Interviewer: What surface does this minibinder cover on the pyrroloquinoline quinone biosynthesis peptide chaperone PqqD?

The target is: MSAAPSLAPQVRLRHDAARGQWVLLAPERVVVLDEVAHAILSRLDGRTTIDGIAAALAREYEAPPAEIAADVREALEDLHRKGLVRL

The starting binder is: SLREAIDDFLREATVRIRRAAAEQGEPFSAERAREQVSMALSREQPEEVRGANLRLPMEIYRFNRFRARPVLQIDVELRDGEISVSAREIPQ

This is the structural model for those sequences.
Amino acid sequence: MSAAPSLAPQVRLRHDAARGQWVLLAPERVVVLDEVAHAILSRLDGRTTIDGIAAALAREYEAPPAEIAADVREALEDLHRKGLVRL
Amino acid sequence: SLREAIDDFLREATVRIRRAAAEQGEPFSAERAREQVSMALSREQPEEVRGANLRLPMEIYRFNRFRARPVLQIDVELRDGEISVSAREIPQ
């Protein structure tokens, strides 16, 4: 049973239309996202668990939920260590 | 007021640095980043902040293989009306 992750309060998810890239914007940091990171981060609403996010992504990409859940956890734990995500 | 002018400058500079950094293609280049940020900041220097010493550090990360790794560090310094920009690629 996982907590429901959310972006830290000062962090924003933004699309850079000029480059077709998604980024996280924080006070002194910018994180350039790949497609998978964006798919995960767009589902952070503070009410969906990691397993719930993984299930939704597994359906969208037709992939095994357990593998998606491990990837989602790794990504969010990394961002949590950086203060960009709350778990 | 001078405080308000400083705060406005820092906010605008931060937005411009974020935009310049987000517009980087691959590979990330310190030289290109420095040039882009220098150009973005050279056009607007409010006179109210000319006497201030200000520093604005920024780290650029790239997400790859489920981890965000730092790739560039950008430092902007305003000193006596002169803006200096330095950038450094961060080795992996």

Designer: It pairs with the target's strand around V30 and V32 and reaches the helix bearing D78 and K82. All structures and binding outcomes here are computed predictions, not measurements.

Interviewer: What do S1M and P57R do? Binder S1 has no steady contact, while P57 rests against target E28.

Designer: The design strongly underperforms in silico. Binder R57 only grazes E28, the pose shifts, and binder R18 loses its contacts. Proline may help position the strand, but neither mutation is isolated.

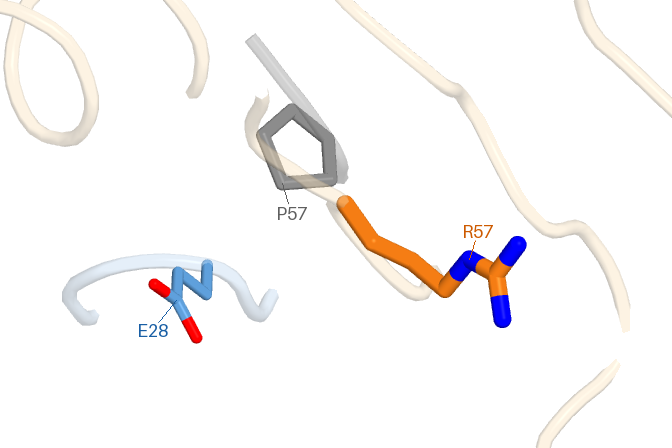
P57R beside target E28, with the old side chain gray, the new orange and the target blue. Each close-up shows one of several predicted models, with close polar atoms joined by dashes; the text counts only contacts that most of the models share.

Interviewer: And E23K with R65K? Binder E23 sits near the like-charged target D16, its backbone hydrogen-bonding to target R19; binder R65 skims target D34 and E74.

Designer: They are computed to be unfavorable. The lysines merely brush target R19 and E74, so losing the hydrogen bond may outweigh relieving the repulsion.

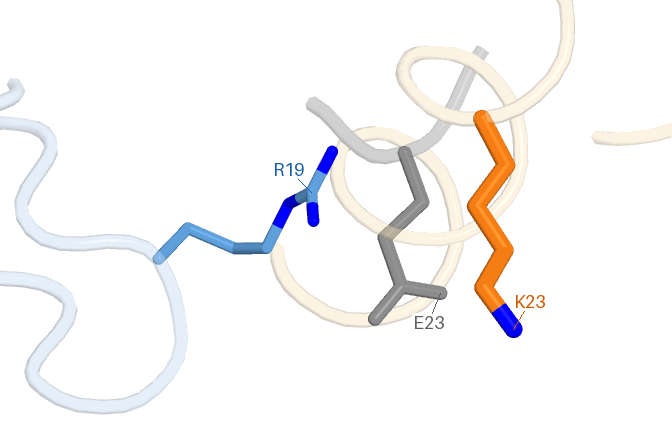
E23K near target R19, with the old binder laid onto the new pose.

Interviewer: What about R18N and F63E? Binder R18 contacts target L25, A26 and V30; binder F63 nestles among target V31, L33, A37, A75 and L79.

Designer: These are predicted to be severely damaging, and no reliable pose emerges. Burying a charge in that hydrophobic patch is one plausible cause.

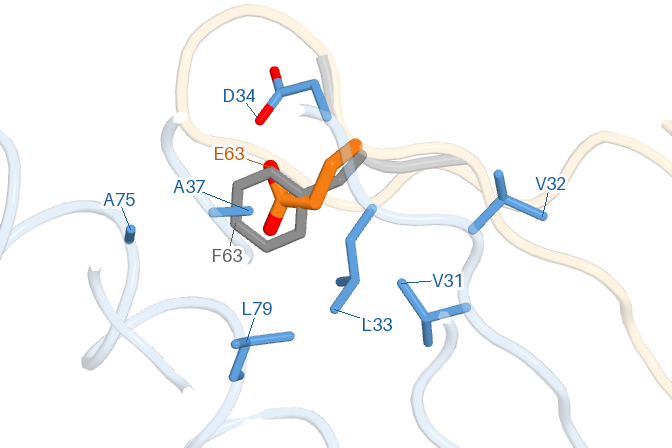
F63E among target V31, L33, A37, A75 and L79.

Interviewer: How do E48A and E59Y fare? Binder E48 lacks steady contact, and E59 pairs its backbone with target E28 and V30.

Designer: This design outperforms the start in silico and becomes the reference for further mutations. The pairing survives as the pose shifts, bringing binder R3 and D7 to target E28 while binder R18 disengages. Removing negative charge near E28 may help.

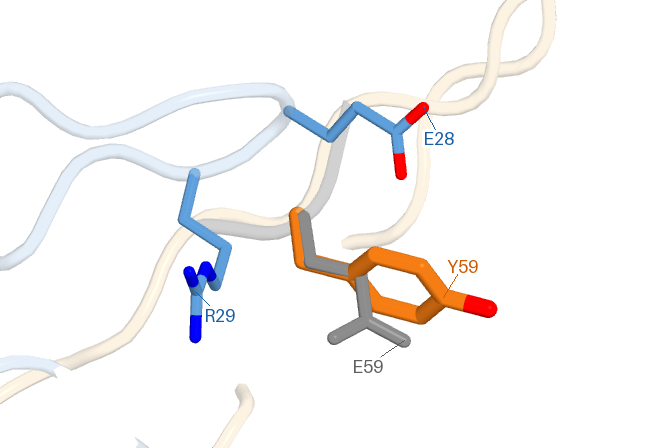
E59Y beside target E28 and R29.

Interviewer: And Y61I with F63Q? Both positions pair with the target's strand. Binder Y61 also touches target R29, V31 and K82, while F63 covers the hydrophobic patch.

Designer: The combination is computed to be highly unfavorable, with no dependable pose. Removing both rings probably strips away too much packing.

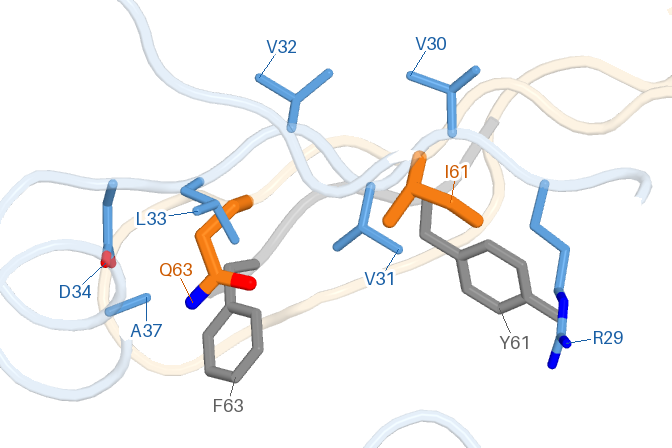
Y61I and F63Q laid onto the earlier pose, near target R29, V31, L33 and A37.

Interviewer: What of M58Y and R62Y? Binder M58 leans on target E28 and R29; binder R62 grazes target V32.

Designer: They underperform by a wide margin in silico. The tyrosines add packing against target V30 and V32, but binder I60 loses V30. The contacts don't explain so large a drop.

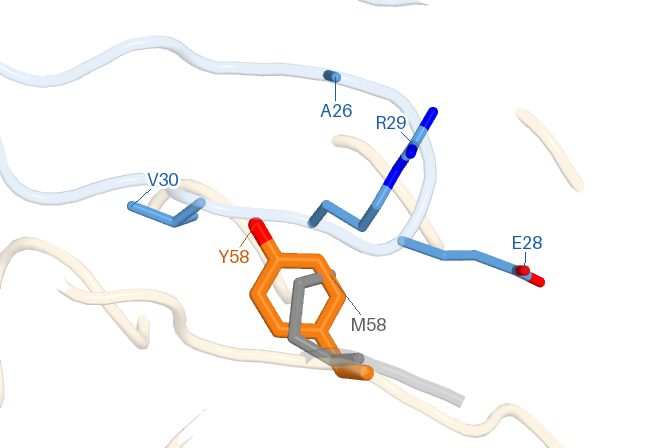
M58Y near target E28, R29 and V30.

Interviewer: Suppose P57R comes with F66G? The proline meets target E28, and the loop phenylalanine covers target D71, E74 and A75.

Designer: That is predicted to be very damaging. Both replacements make only glancing contact, while binder M58 loses target R29 and binder F63 loses target A75. The strand may loosen at both ends.

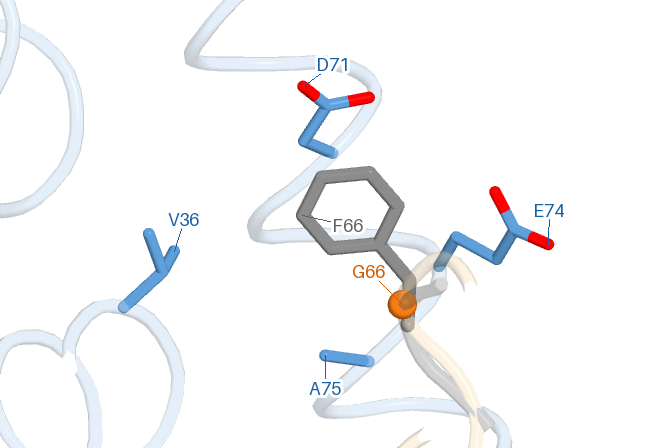
F66G beside target D71, E74 and A75.

Interviewer: And F66G with R32V, at a binder helix position without steady contact?

Designer: Computed to be favorable, this becomes the reference. Binder V32 settles against target D16 and V23. The pose shifts, trading the binder's R3 and D7 contacts for loop hydrogen bonds to target R19 and Q21. With F66G in both designs, the contrast suggests that valine helps, P57R hurts, or both.

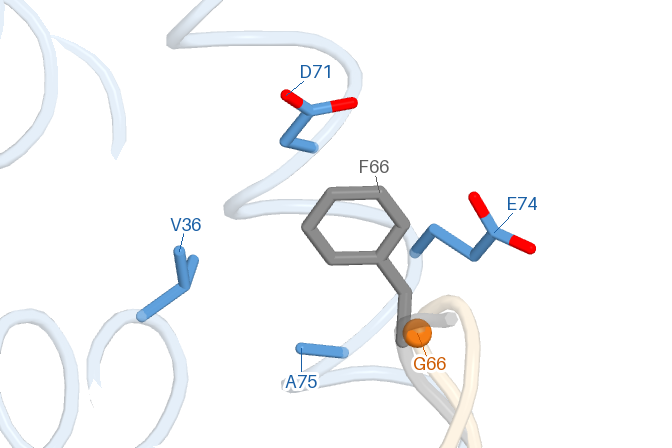
F66G with target V36, D71, E74 and A75.

Interviewer: What happens with F28L and F63V? Binder F28 touches target V30, and F63 still fills the hydrophobic patch.

Designer: The pair is predicted to be advantageous and joins the reference. Binder L28 makes only light contacts, while V63 retains backbone pairing and packing against target L33 and A37. Binder E26 gains a salt bridge to target R19, which may offset the reduced packing.

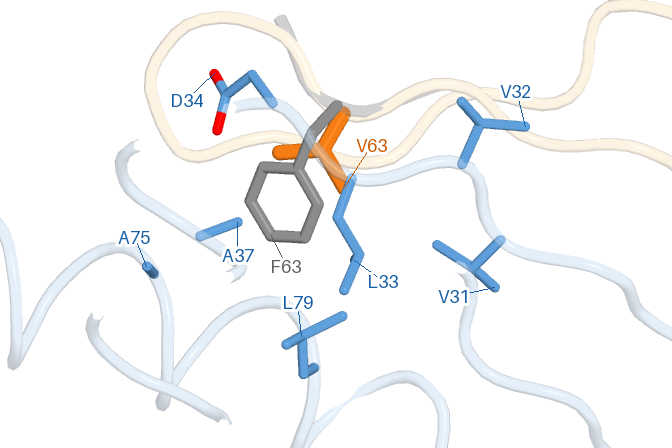
F63V among target V31, L33, A37, A75 and L79.

Interviewer: How about Q36Y and R43V in the binder's helix? Q36 hydrogen-bonds to target A26 and touches target V30; R43 rests on target P27.

Designer: They are predicted to be tolerated, without gain, so the reference stays. Binder Y36 spans target E28 through V30, but binder V43 and M39 lose P27. These changes may cancel.

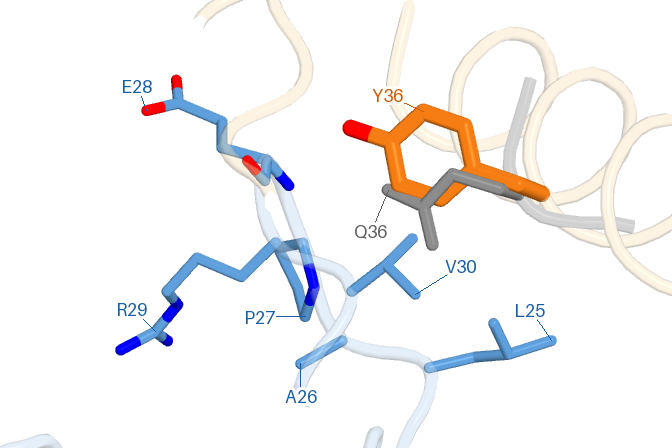
Q36Y along target L25 through V30.

Interviewer: And M58L with A68E? Binder M58 now skims target E28 and V30. Binder A68 lies against target K82, its backbone hydrogen-bonding to target D78 and K82.

Designer: The design heavily underperforms in silico. Binder L58 meets target R29 and E68 forms a salt bridge with K82, but the D78 bond disappears and binder Y61 loses K82. Glutamate may crowd this spot.

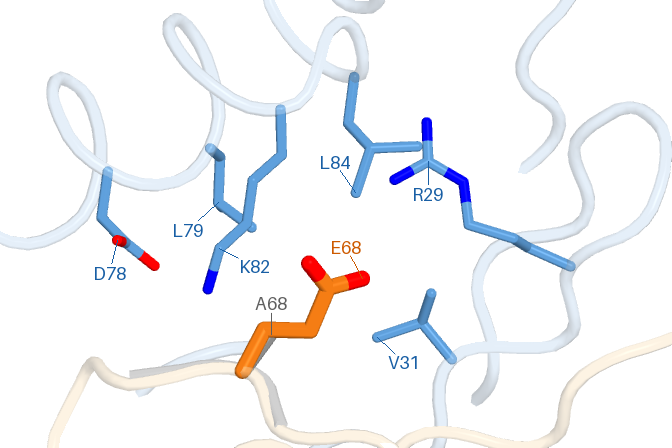
A68E near target V31, D78 and K82.

Interviewer: What if that alanine takes A68H, alongside R43L at the contact with target P27?

Designer: This is computed to be unfavorable. Binder L43 hardly reaches P27. H68 hydrogen-bonds to target D78 and touches target L79 and K82, yet binder Y61 again loses K82, consistent with crowding.

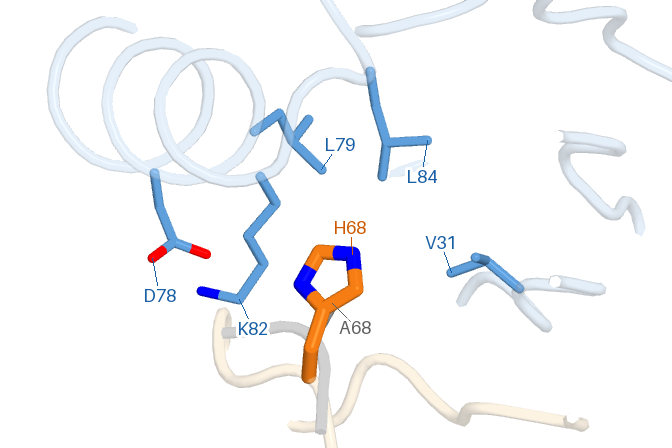
A68H near target D78, L79 and K82.

Interviewer: What do Y61Q and V63A do? The tyrosine contacts target R29, V31 and K82, and the valine target L33 and A37.

Designer: They underperform in silico. Backbone pairing persists, but of that packing only target V31 remains, suggesting that these side chains matter too.

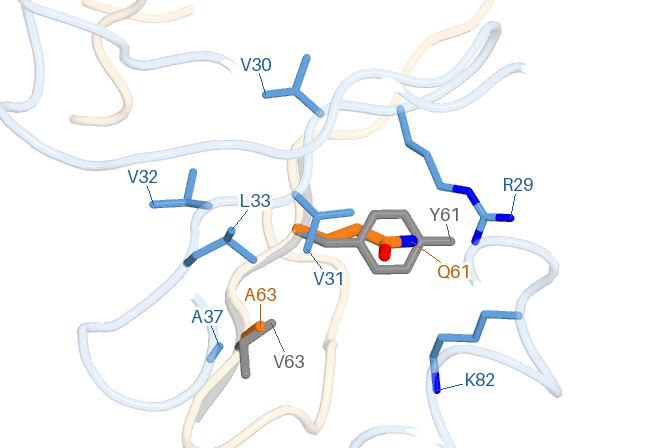
Y61Q and V63A facing target R29, V31, L33, A37 and K82.

Interviewer: And P57Y with I60T? Binder P57 now only brushes target E28, as I60 does target V30 and V32.

Designer: The prediction is that they are damaging. Local contacts change little, but binder E26 loses target R19 and binder V32 loses target V23, so the effect may be indirect.

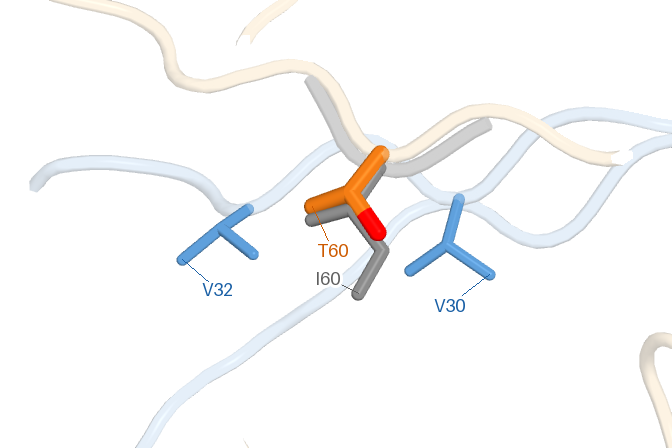
I60T beside target V30 and V32.

Interviewer: What about I60M at that same light contact, with N64S, where the asparagine grazes target D34?

Designer: They come out neutral in silico and are not kept. Binder M60 presses against target V32, S64 still grazes D34, and binder R43 gains a salt bridge to target E28. Why this brings no gain is unclear.

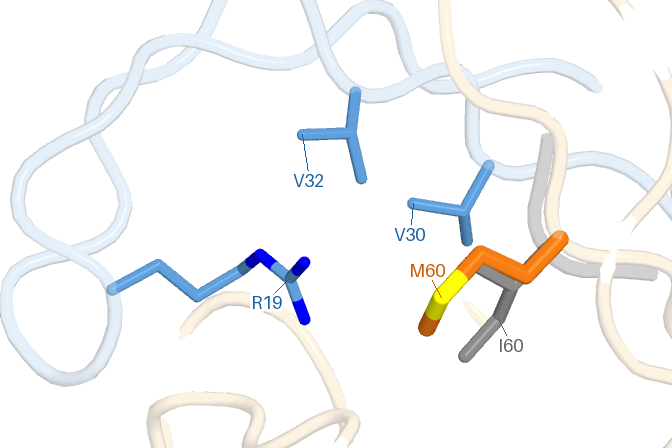
I60M near target R19, V30 and V32.

Interviewer: And E26W with Y59Q? Binder E26 holds target R19, while Y59 pairs with target E28 and V30.

Designer: Together they are predicted to be tolerated, leaving the reference unchanged. Binder W26 lies against target V32, perhaps compensating for lost bonds to target R19 and D16. Binder Q59 keeps the backbone pairing, so a ring seems dispensable there.

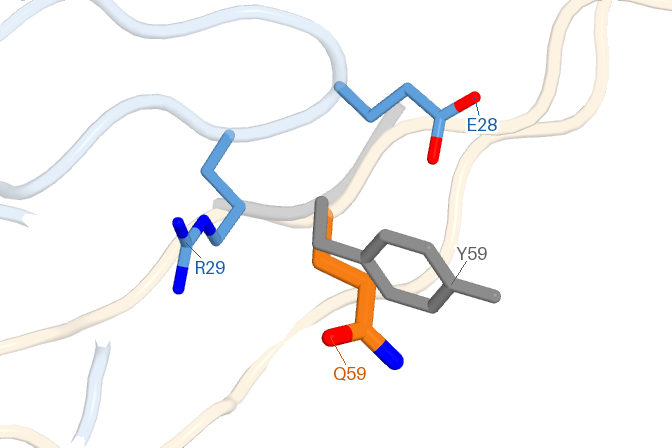
Y59Q beside target E28 and R29.

Interviewer: Which design is best overall?

Designer: The one carrying F28L, R32V, E48A, E59Y, F63V and F66G, which far outperforms the start in silico.

Its sequence is: SLREAIDDFLREATVRIRRAAAEQGEPLSAEVAREQVSMALSREQPEAVRGANLRLPMYIYRVNRGRARPVLQIDVELRDGEISVSAREIPQ

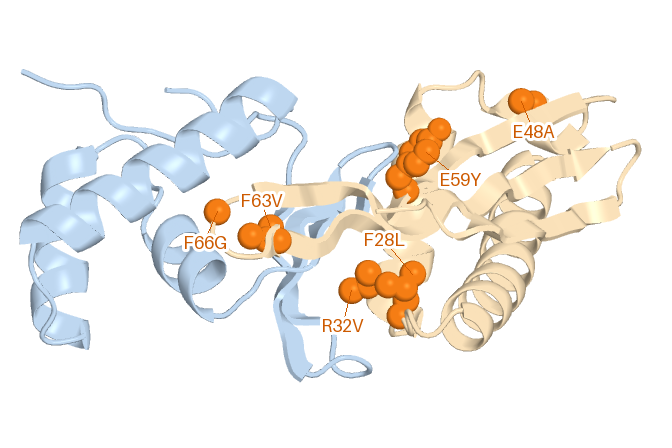
The final complex, with the target pale blue, the binder pale orange and mutated side chains as orange spheres.

Interviewer: What does this target want from a binder?

Designer: The predictions favor a strand whose positions 59, 61 and 63 pair with the backbone of target E28, V30 and V32. They favor an uncharged residue at 59, tyrosine at 61, and a hydrophobic side chain at 63, where valine suffices. A small residue at binder 68 seems to let its backbone reach target D78 and K82.

Alongside, binder V32 covers target V23, binder M39 covers target L25 through P27, and binder E26 and E35 form salt bridges with target R19 and R14, though E26 appears replaceable.

The predictions disfavor polar residues or alanine at binder 63, bulk at 68, and replacing Y61 or P57. Because the mutations come in pairs, each of these preferences remains an inference.